Researcher: The target is a fungal RidA family protein, and the site is a helical surface with its flanking loops.

The target sequence is: MPEYTLTHDAPAPLPGIAVKAGGFLYTSGSVGMRPDGTMVSGTVQDRTRQVLANLRAVVEASGYTLGHTVKATCYLSDLERDFEAFNDVWKEVMPNPKPARTCIGVARLPAGGTDVEIELVLYKD

The starting antibody Fv is: VH: QVQLVQSGAEVKKPGASVKVSCKASGYTFTKRRIHWVRQAPGQGLEWMGYIAIQDSPTKYNEKFRGKATMTSDTSASTAYMELSSLRSDDTAVYYCARAGSGITFLAYWGQGTTVTVSS VL: DIVMTQSPSTLSASVGDRVTITCKASQDVDTDLAWYQQKPGKAPKLLISDASTLQSGVPSRFSGSGSGTEFTLTISSLQPDDFATYFCQQLRAIPKTFGQGTKLEIK

The predicted pose of the binder on its target:
Amino acid sequence: MPEYTLTHDAPAPLPGIAVKAGGFLYTSGSVGMRPDGTMVSGTVQDRTRQVLANLRAVVEASGYTLGHTVKATCYLSDLERDFEAFNDVWKEVMPNPKPARTCIGVARLPAGGTDVEIELVLYKD
Amino acid sequence: QVQLVQSGAEVKKPGASVKVSCKASGYTFTKRRIHWVRQAPGQGLEWMGYIAIQDSPTKYNEKFRGKATMTSDTSASTAYMELSSLRSDDTAVYYCARAGSGITFLAYWGQGTTVTVSS
Amino acid sequence: DIVMTQSPSTLSASVGDRVTITCKASQDVDTDLAWYQQKPGKAPKLLISDASTLQSGVPSRFSGSGSGTEFTLTISSLQPDDFATYFCQQLRAIPKTFGQGTKLEIK
Repeated sequence: MPEYTLTHDAPAPLPGIAVKAGGFLYTSGSVGMRPDGTMVSGTVQDRTRQVLANLRAVVEASGYTLGHTVKATCYLSDLERDFEAFNDVWKEVMPNPKPARTCIGVARLPAGGTDVEIELVLYKD
Repeated sequence: QVQLVQSGAEVKKPGASVKVSCKASGYTFTKRRIHWVRQAPGQGLEWMGYIAIQDSPTKYNEKFRGKATMTSDTSASTAYMELSSLRSDDTAVYYCARAGSGITFLAYWGQGTTVTVSS
Repeated sequence: DIVMTQSPSTLSASVGDRVTITCKASQDVDTDLAWYQQKPGKAPKLLISDASTLQSGVPSRFSGSGSGTEFTLTISSLQPDDFATYFCQQLRAIPKTFGQGTKLEIK
């Protein structure tokens, strides 16, 4: 049976923040919402920084670091417009070596149609 | 197909300014950054910054802050770079460039605009 | 600023030679590195993205390798069209710095 090991104090209404199984940690998708439940305004870069900060908090509460990431899946509502800007923040925040990554454009994201969402798979012994 | 066509060569005196244009076609202009790169005679390439046409601030290499001003005219699908208070060491070829599809590396380049500053 | 140092600055070689150009970064840039070819009077041409990914239309004699701080561009059998200046560029951090260039000359 997988361990449902952590509910971080994440912005509501995020169900099941992370699931631990066999040395792997699987996070829920995260959006650019502050802990108080407000969406970060401004640029896709600002929201991406908040997404990665939220994910960092979740993974650290589970005993992992962002450096344990083995796979990331990144969703952008406007891939053509935002890919360079998203990648600037990704390169700034994610430790080397970078994880395997999928980044795709999608028609719409939750939280009122936000522009970026990220989920991670992490591993450690 | 993506094209970037730049304005012609300029000869200027020290203290003047110059505005180089970069007309884009073959894609949705407002959806992509335009980068600017300079190359002084016999020298290497220097990244000057980019202008993000929609939803993002312009980003400058600090070396060129106060020297270069990057702007755009979306109705003309044209990016501009203005150089102020020209000095002889501003003599260079100035390129505009755009990242390739699905990558962040500069795959599309304008032909370059030679700016010569001579007294 | 991340400093990109290319070596050699100038390389003399003959058609058919195998040549190697190196690029060293002052900080870890992972694989966020490109190689460009530039001929006199022309804009740079992107050859290699992500340290090792050959761009469409670039001859297979070109290859790139490396990660972190050390990178190599190799031309396996030099052709007359390959005499040019080569630049690396890191895209890990702003400013997106270039190496100083390597001029490849006919011997």

How do they meet?

Modeller: All structures and outcomes here are predictions, with no affinity measurements behind them. Numbering is sequential along each chain, and antibody residues are labelled heavy or light. The heavy chain mainly covers the target from Asp78 to Asp88, a largely acidic stretch. The light chain faces target Lys91, Asn96 and Lys98.

Researcher: What happens with heavy Ser56→Tyr?

Modeller: This CDR-H2 serine only grazes target Thr43 and Gln45. The mutation is predicted to be severely damaging. No reliable binding arrangement emerges, perhaps because the ring needs more room than this edge offers. The starting design remains the baseline.

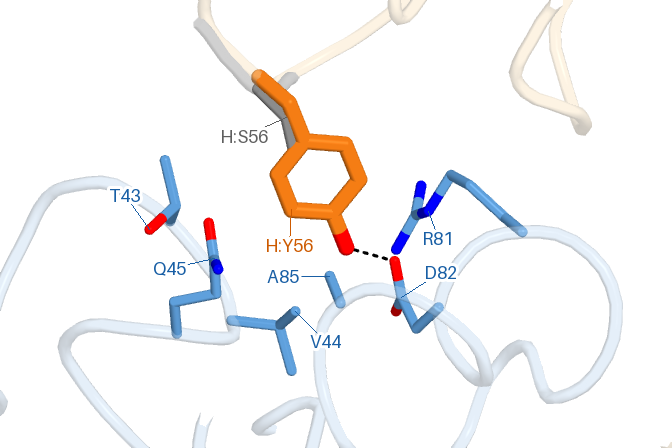
Heavy Ser56→Tyr near target Thr43, Gln45 and Arg81, with the old side chain gray, the new one orange and target residues blue. Throughout, dashed lines are the polar contacts of just the one model drawn; only those that persist from model to model count as bonds in the text.

Researcher: And heavy Gln54→His together with light Arg92→Leu?

Modeller: The CDR-H2 glutamine hardly reaches target Arg81. The CDR-L3 arginine rests against target Lys91 and hydrogen-bonds to its backbone, but lies near the like charge of target Lys98. The pair is expected to enhance affinity and becomes the baseline. Histidine now packs against Arg81, while leucine stays against Lys91 without the hydrogen bond. Better packing and less repulsion could both contribute, but this step cannot separate them.

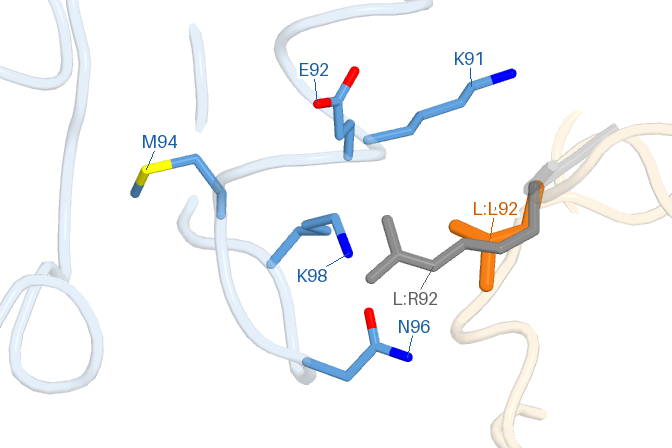
Light Arg92→Leu with target Lys91, Asn96 and Lys98.

Researcher: What about light Asp28→His?

Modeller: This CDR-L1 aspartate lies against target Asn96, making side-chain and backbone hydrogen bonds. The modelled interaction gets weaker, so aspartate stays. Histidine only brushes Asn96, and light Asp30 also loses its packing there. The short carboxylate probably suits the asparagine's amide better than a ring does.

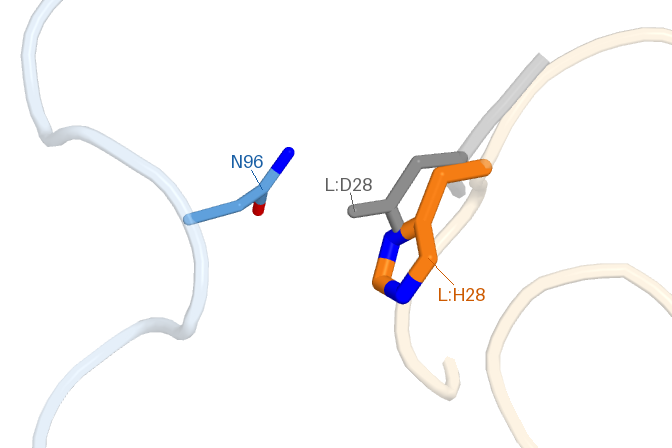
Light Asp28→His beside target Asn96.

Researcher: How does heavy His54→Pro fare?

Modeller: The baseline histidine leans on target Arg81. Proline is expected to reduce affinity sharply and is dropped. The complex cannot be placed with confidence. Proline may both remove that packing and distort CDR-H2 by restricting its backbone.

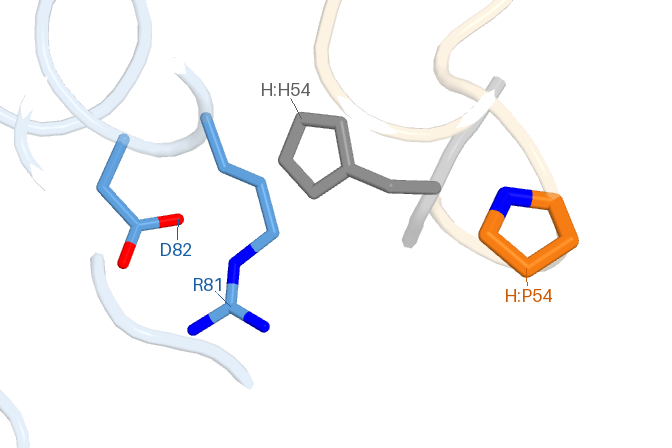
Heavy His54→Pro with target Arg81 and Asp82.

Researcher: And heavy Pro57→Ala, in the same loop?

Modeller: This proline has no lasting contact with the target. The modelled interaction gets much stronger, and alanine joins the baseline. It makes no lasting contact either, although light Asp30 gains a hydrogen bond to the backbone of target Lys98. Local contacts do not explain the result; possibly the loop settles more easily without proline.

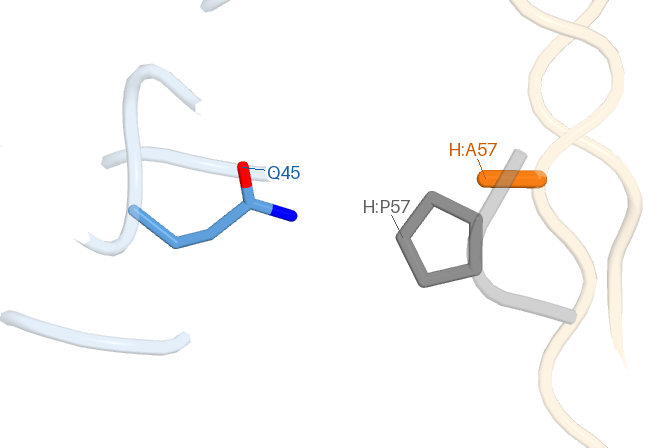
Heavy Pro57→Ala with target Gln45.

Researcher: What if light Asp30→Tyr and light Asp32→Tyr come together?

Modeller: In CDR-L1, light Asp30 touches target Asn96 and Lys98 and hydrogen-bonds to the latter's backbone, while light Asp32 forms a salt bridge with target Lys91. This step is predicted to be highly damaging, and neither mutation is kept. There is no dependable model of the complex. Replacing two small acids with bulky rings beside lysines plausibly costs both attraction and fit.

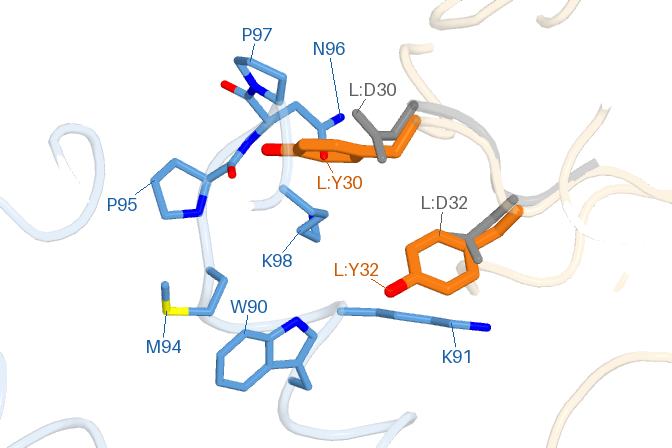
Light Asp30→Tyr and Asp32→Tyr laid onto the baseline pose, with target Lys91, Asn96 and Lys98.

Researcher: What comes of heavy Thr104→Leu with light Asp30→Ser?

Modeller: The CDR-H3 threonine sits against target Phe83, Glu84 and Asn87 and hydrogen-bonds to target Lys91. The aspartate holds target Asn96 and Lys98. Together the mutations are expected to reduce affinity, so the baseline stands. Leucine keeps the packing but lacks the hydroxyl for that bond, serine scarcely reaches the target loop, and heavy Ala99 loses contact with Glu84. Either mutation could be responsible.

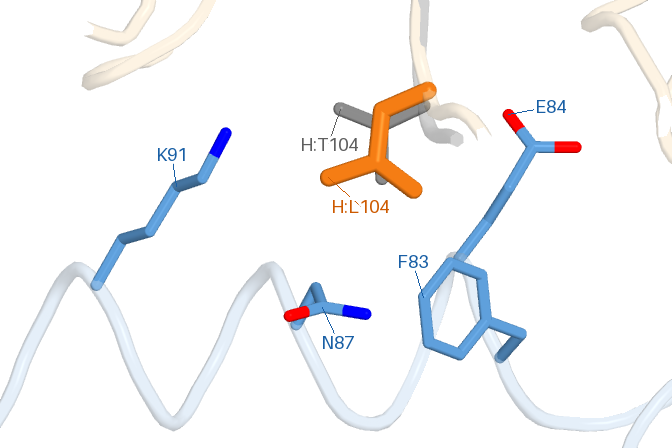
Heavy Thr104→Leu with target Phe83, Glu84, Asn87 and Lys91.

Researcher: And heavy Arg33→Tyr?

Modeller: This CDR-H1 arginine lies across target Glu84 and Ala85 and forms a salt bridge with target Asp88. The modelled interaction gets far weaker, and arginine is retained. With no trustworthy pose to inspect, the likely reason is that tyrosine cannot replace the long side chain and guanidinium group on this acidic helix.

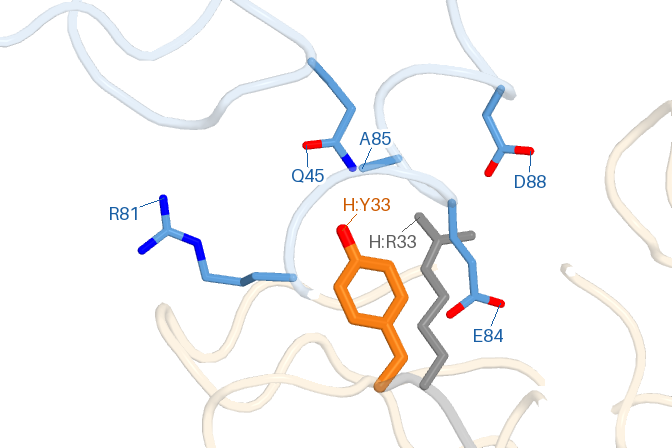
Heavy Arg33→Tyr with target Glu84, Ala85 and Asp88.

Researcher: What does light Leu91→Asp do?

Modeller: This CDR-L3 leucine uses its backbone to hydrogen-bond to target Lys91. The mutation is predicted to be advantageous and enters the baseline. Aspartate keeps that bond and adds a salt bridge to the same lysine. The extra charge pairing seems to outweigh the loss of packing between heavy Thr104 and target Glu84.

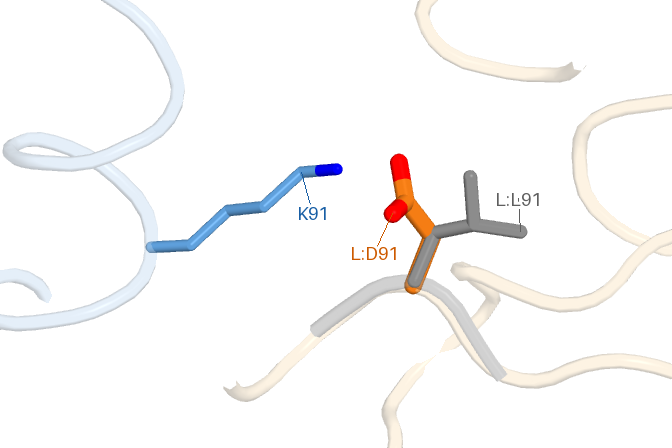
Light Leu91→Asp beside target Lys91.

Researcher: How about heavy Arg33→Lys?

Modeller: The arginine still spans target Glu84 and Ala85 and pairs with target Asp88. Lysine is expected to reduce affinity greatly and is set aside. It yields no convincing complex despite keeping the charge. Since tyrosine also fares badly, the position probably depends on arginine's reach and its flat array of hydrogen-bond donors.

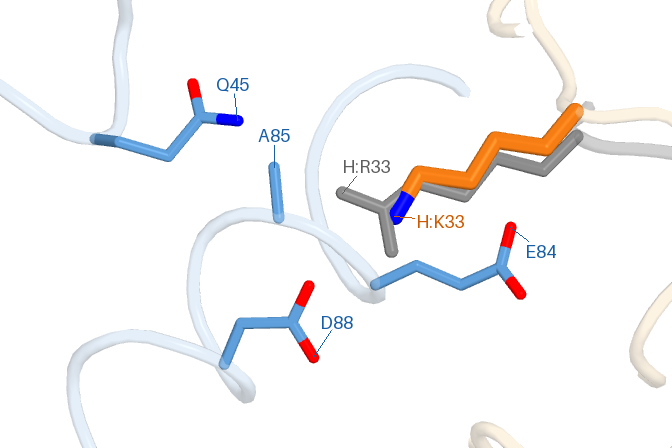
Heavy Arg33→Lys with target Glu84, Ala85 and Asp88.

Researcher: And heavy Lys31→Tyr with heavy Ala99→Tyr?

Modeller: The CDR-H1 lysine forms a salt bridge with target Asp78 and also touches target Glu80 and Arg81. The CDR-H3 alanine meets target Glu84. The combination is predicted to be very damaging, leaving the baseline unchanged. Heavy Tyr31 keeps Glu80 and Arg81 but loses Asp78, while heavy Tyr99 still meets Glu84. Heavy Arg32 loses Glu80, though heavy Thr104 gains packing against target Lys91. The missing salt bridge and crowding are both plausible causes, and neither mutation is isolated.

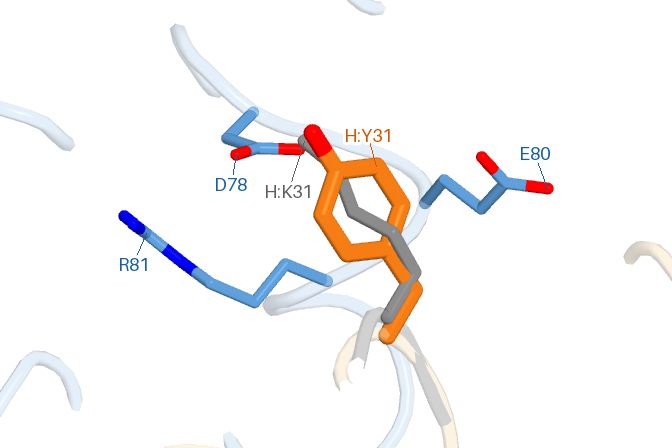
Heavy Lys31→Tyr with target Asp78, Glu80 and Arg81.

Researcher: What follows from light Asp32→Arg?

Modeller: The aspartate rests against target Lys91 in a salt bridge. The modelled interaction becomes much weaker, so the mutation is discarded. Its contacts cannot be assigned reliably, but a longer, positive side chain would presumably repel the lysine that aspartate attracts.

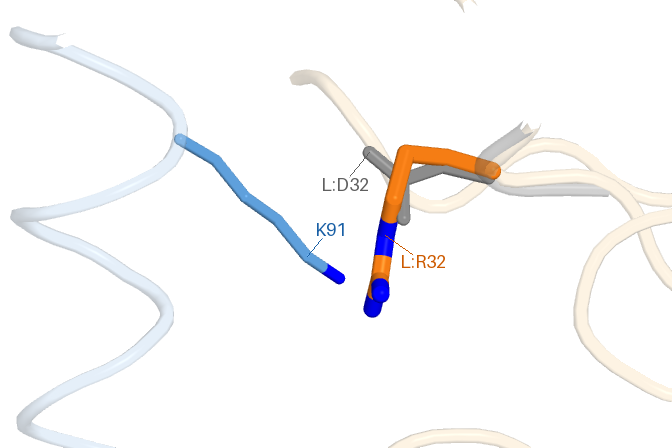
Light Asp32→Arg laid onto the baseline pose beside target Lys91.

Researcher: What about heavy Gly102→Tyr with light Asp28→Tyr?

Modeller: The CDR-H3 glycine just skims target Phe83, and the aspartate hydrogen-bonds to target Asn96. This step is predicted to be damaging and is not carried forward. Heavy Tyr102 reaches target Leu79, and light Tyr28 lies against target Asn96 and Pro97 without hydrogen bonds. Heavy Lys31 loses target Arg81, while light Asp30 loses its Asn96 packing and its bond to target Lys98. The new packing apparently cannot repay these losses, though each mutation's share is unknown.

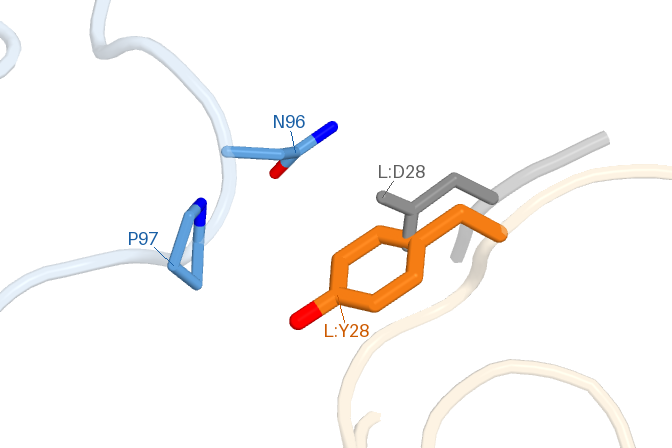
Light Asp28→Tyr with target Asn96 and Pro97.

Researcher: And light Asp30→Tyr alone?

Modeller: The aspartate nestles against target Asn96 and Lys98, bonding to the lysine's backbone. Tyrosine is expected to reduce affinity substantially, so the baseline holds. It touches both residues and hydrogen-bonds to Asn96, but the Lys98 bond disappears, and light Asp28 loses its packing and backbone bond to Asn96. The ring probably disturbs a polar network that aspartate fits.

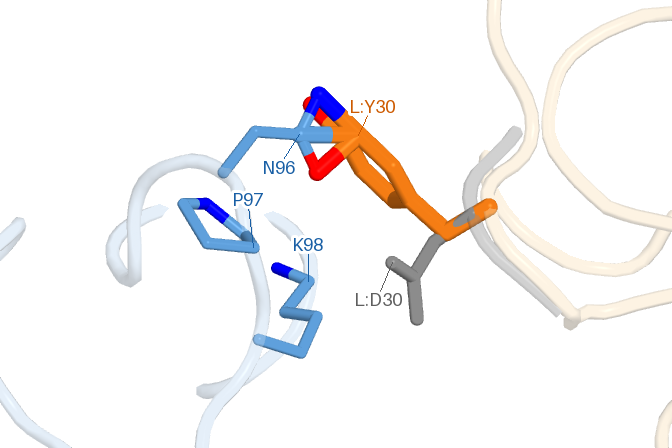
Light Asp30→Tyr with target Asn96, Pro97 and Lys98.

Researcher: How do heavy Ser101→His and light Ile94→Ser fare together?

Modeller: Neither original residue, in CDR-H3 and CDR-L3 respectively, touches the target consistently. The pair is predicted to be tolerated, with essentially no change, and the baseline stays. The replacements also make no stable contact, which probably explains the indifference.

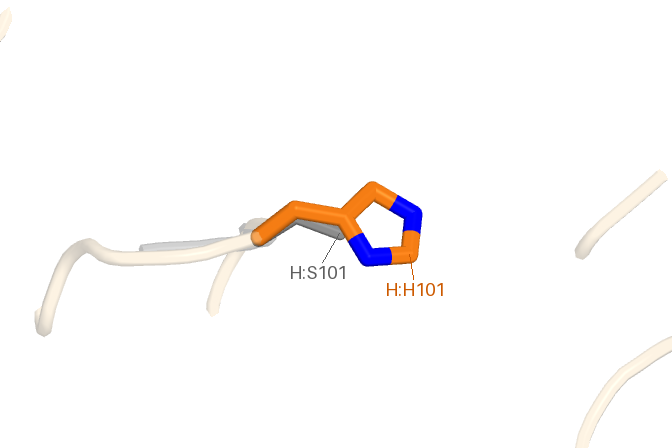
Heavy Ser101→His, with no target residue close enough to be drawn.

Researcher: Which design comes out best overall?

Modeller: The one carrying heavy Gln54→His and Pro57→Ala with light Leu91→Asp and Arg92→Leu. Its modelled interaction is far stronger than the starting design's, and its interface is predicted with confidence.

Its sequence is: VH: QVQLVQSGAEVKKPGASVKVSCKASGYTFTKRRIHWVRQAPGQGLEWMGYIAIHDSATKYNEKFRGKATMTSDTSASTAYMELSSLRSDDTAVYYCARAGSGITFLAYWGQGTTVTVSS VL: DIVMTQSPSTLSASVGDRVTITCKASQDVDTDLAWYQQKPGKAPKLLISDASTLQSGVPSRFSGSGSGTEFTLTISSLQPDDFATYFCQQDLAIPKTFGQGTKLEIK

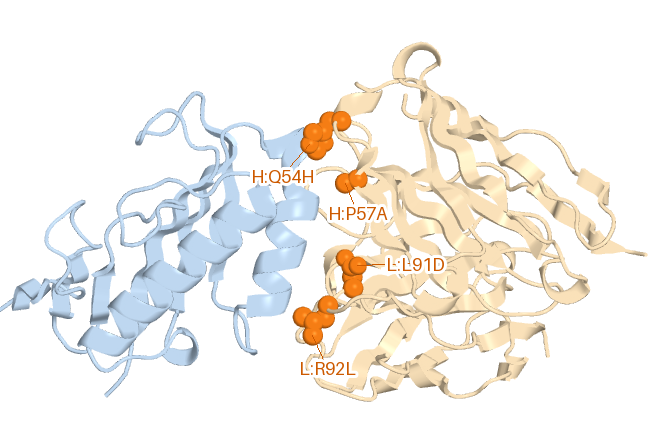
The whole final complex, with the target pale blue, the antibody pale orange and side chains that differ from the start as orange spheres.

Researcher: So what does this target want from a binder?

Modeller: The predictions favor matching charge across the site. On the acidic side, that means arginine specifically at heavy 33 for target Asp88, and probably lysine at heavy 31 for target Asp78. Target Lys91 calls for aspartates at light 32 and 91, while aspartates at light 28 and 30 suit the target loop bearing Asn96 and Lys98.

Paired mutations lend less certain support to histidine at heavy 54, a hydrogen-bonding threonine at heavy 104 and an uncharged leucine at light 92. Alanine is favored at heavy 57, even without direct contact. The predictions argue against proline at heavy 54 or 57, positive charge facing the target's lysines, and bulky rings at heavy 56 or in place of the charged residues that carry the interface.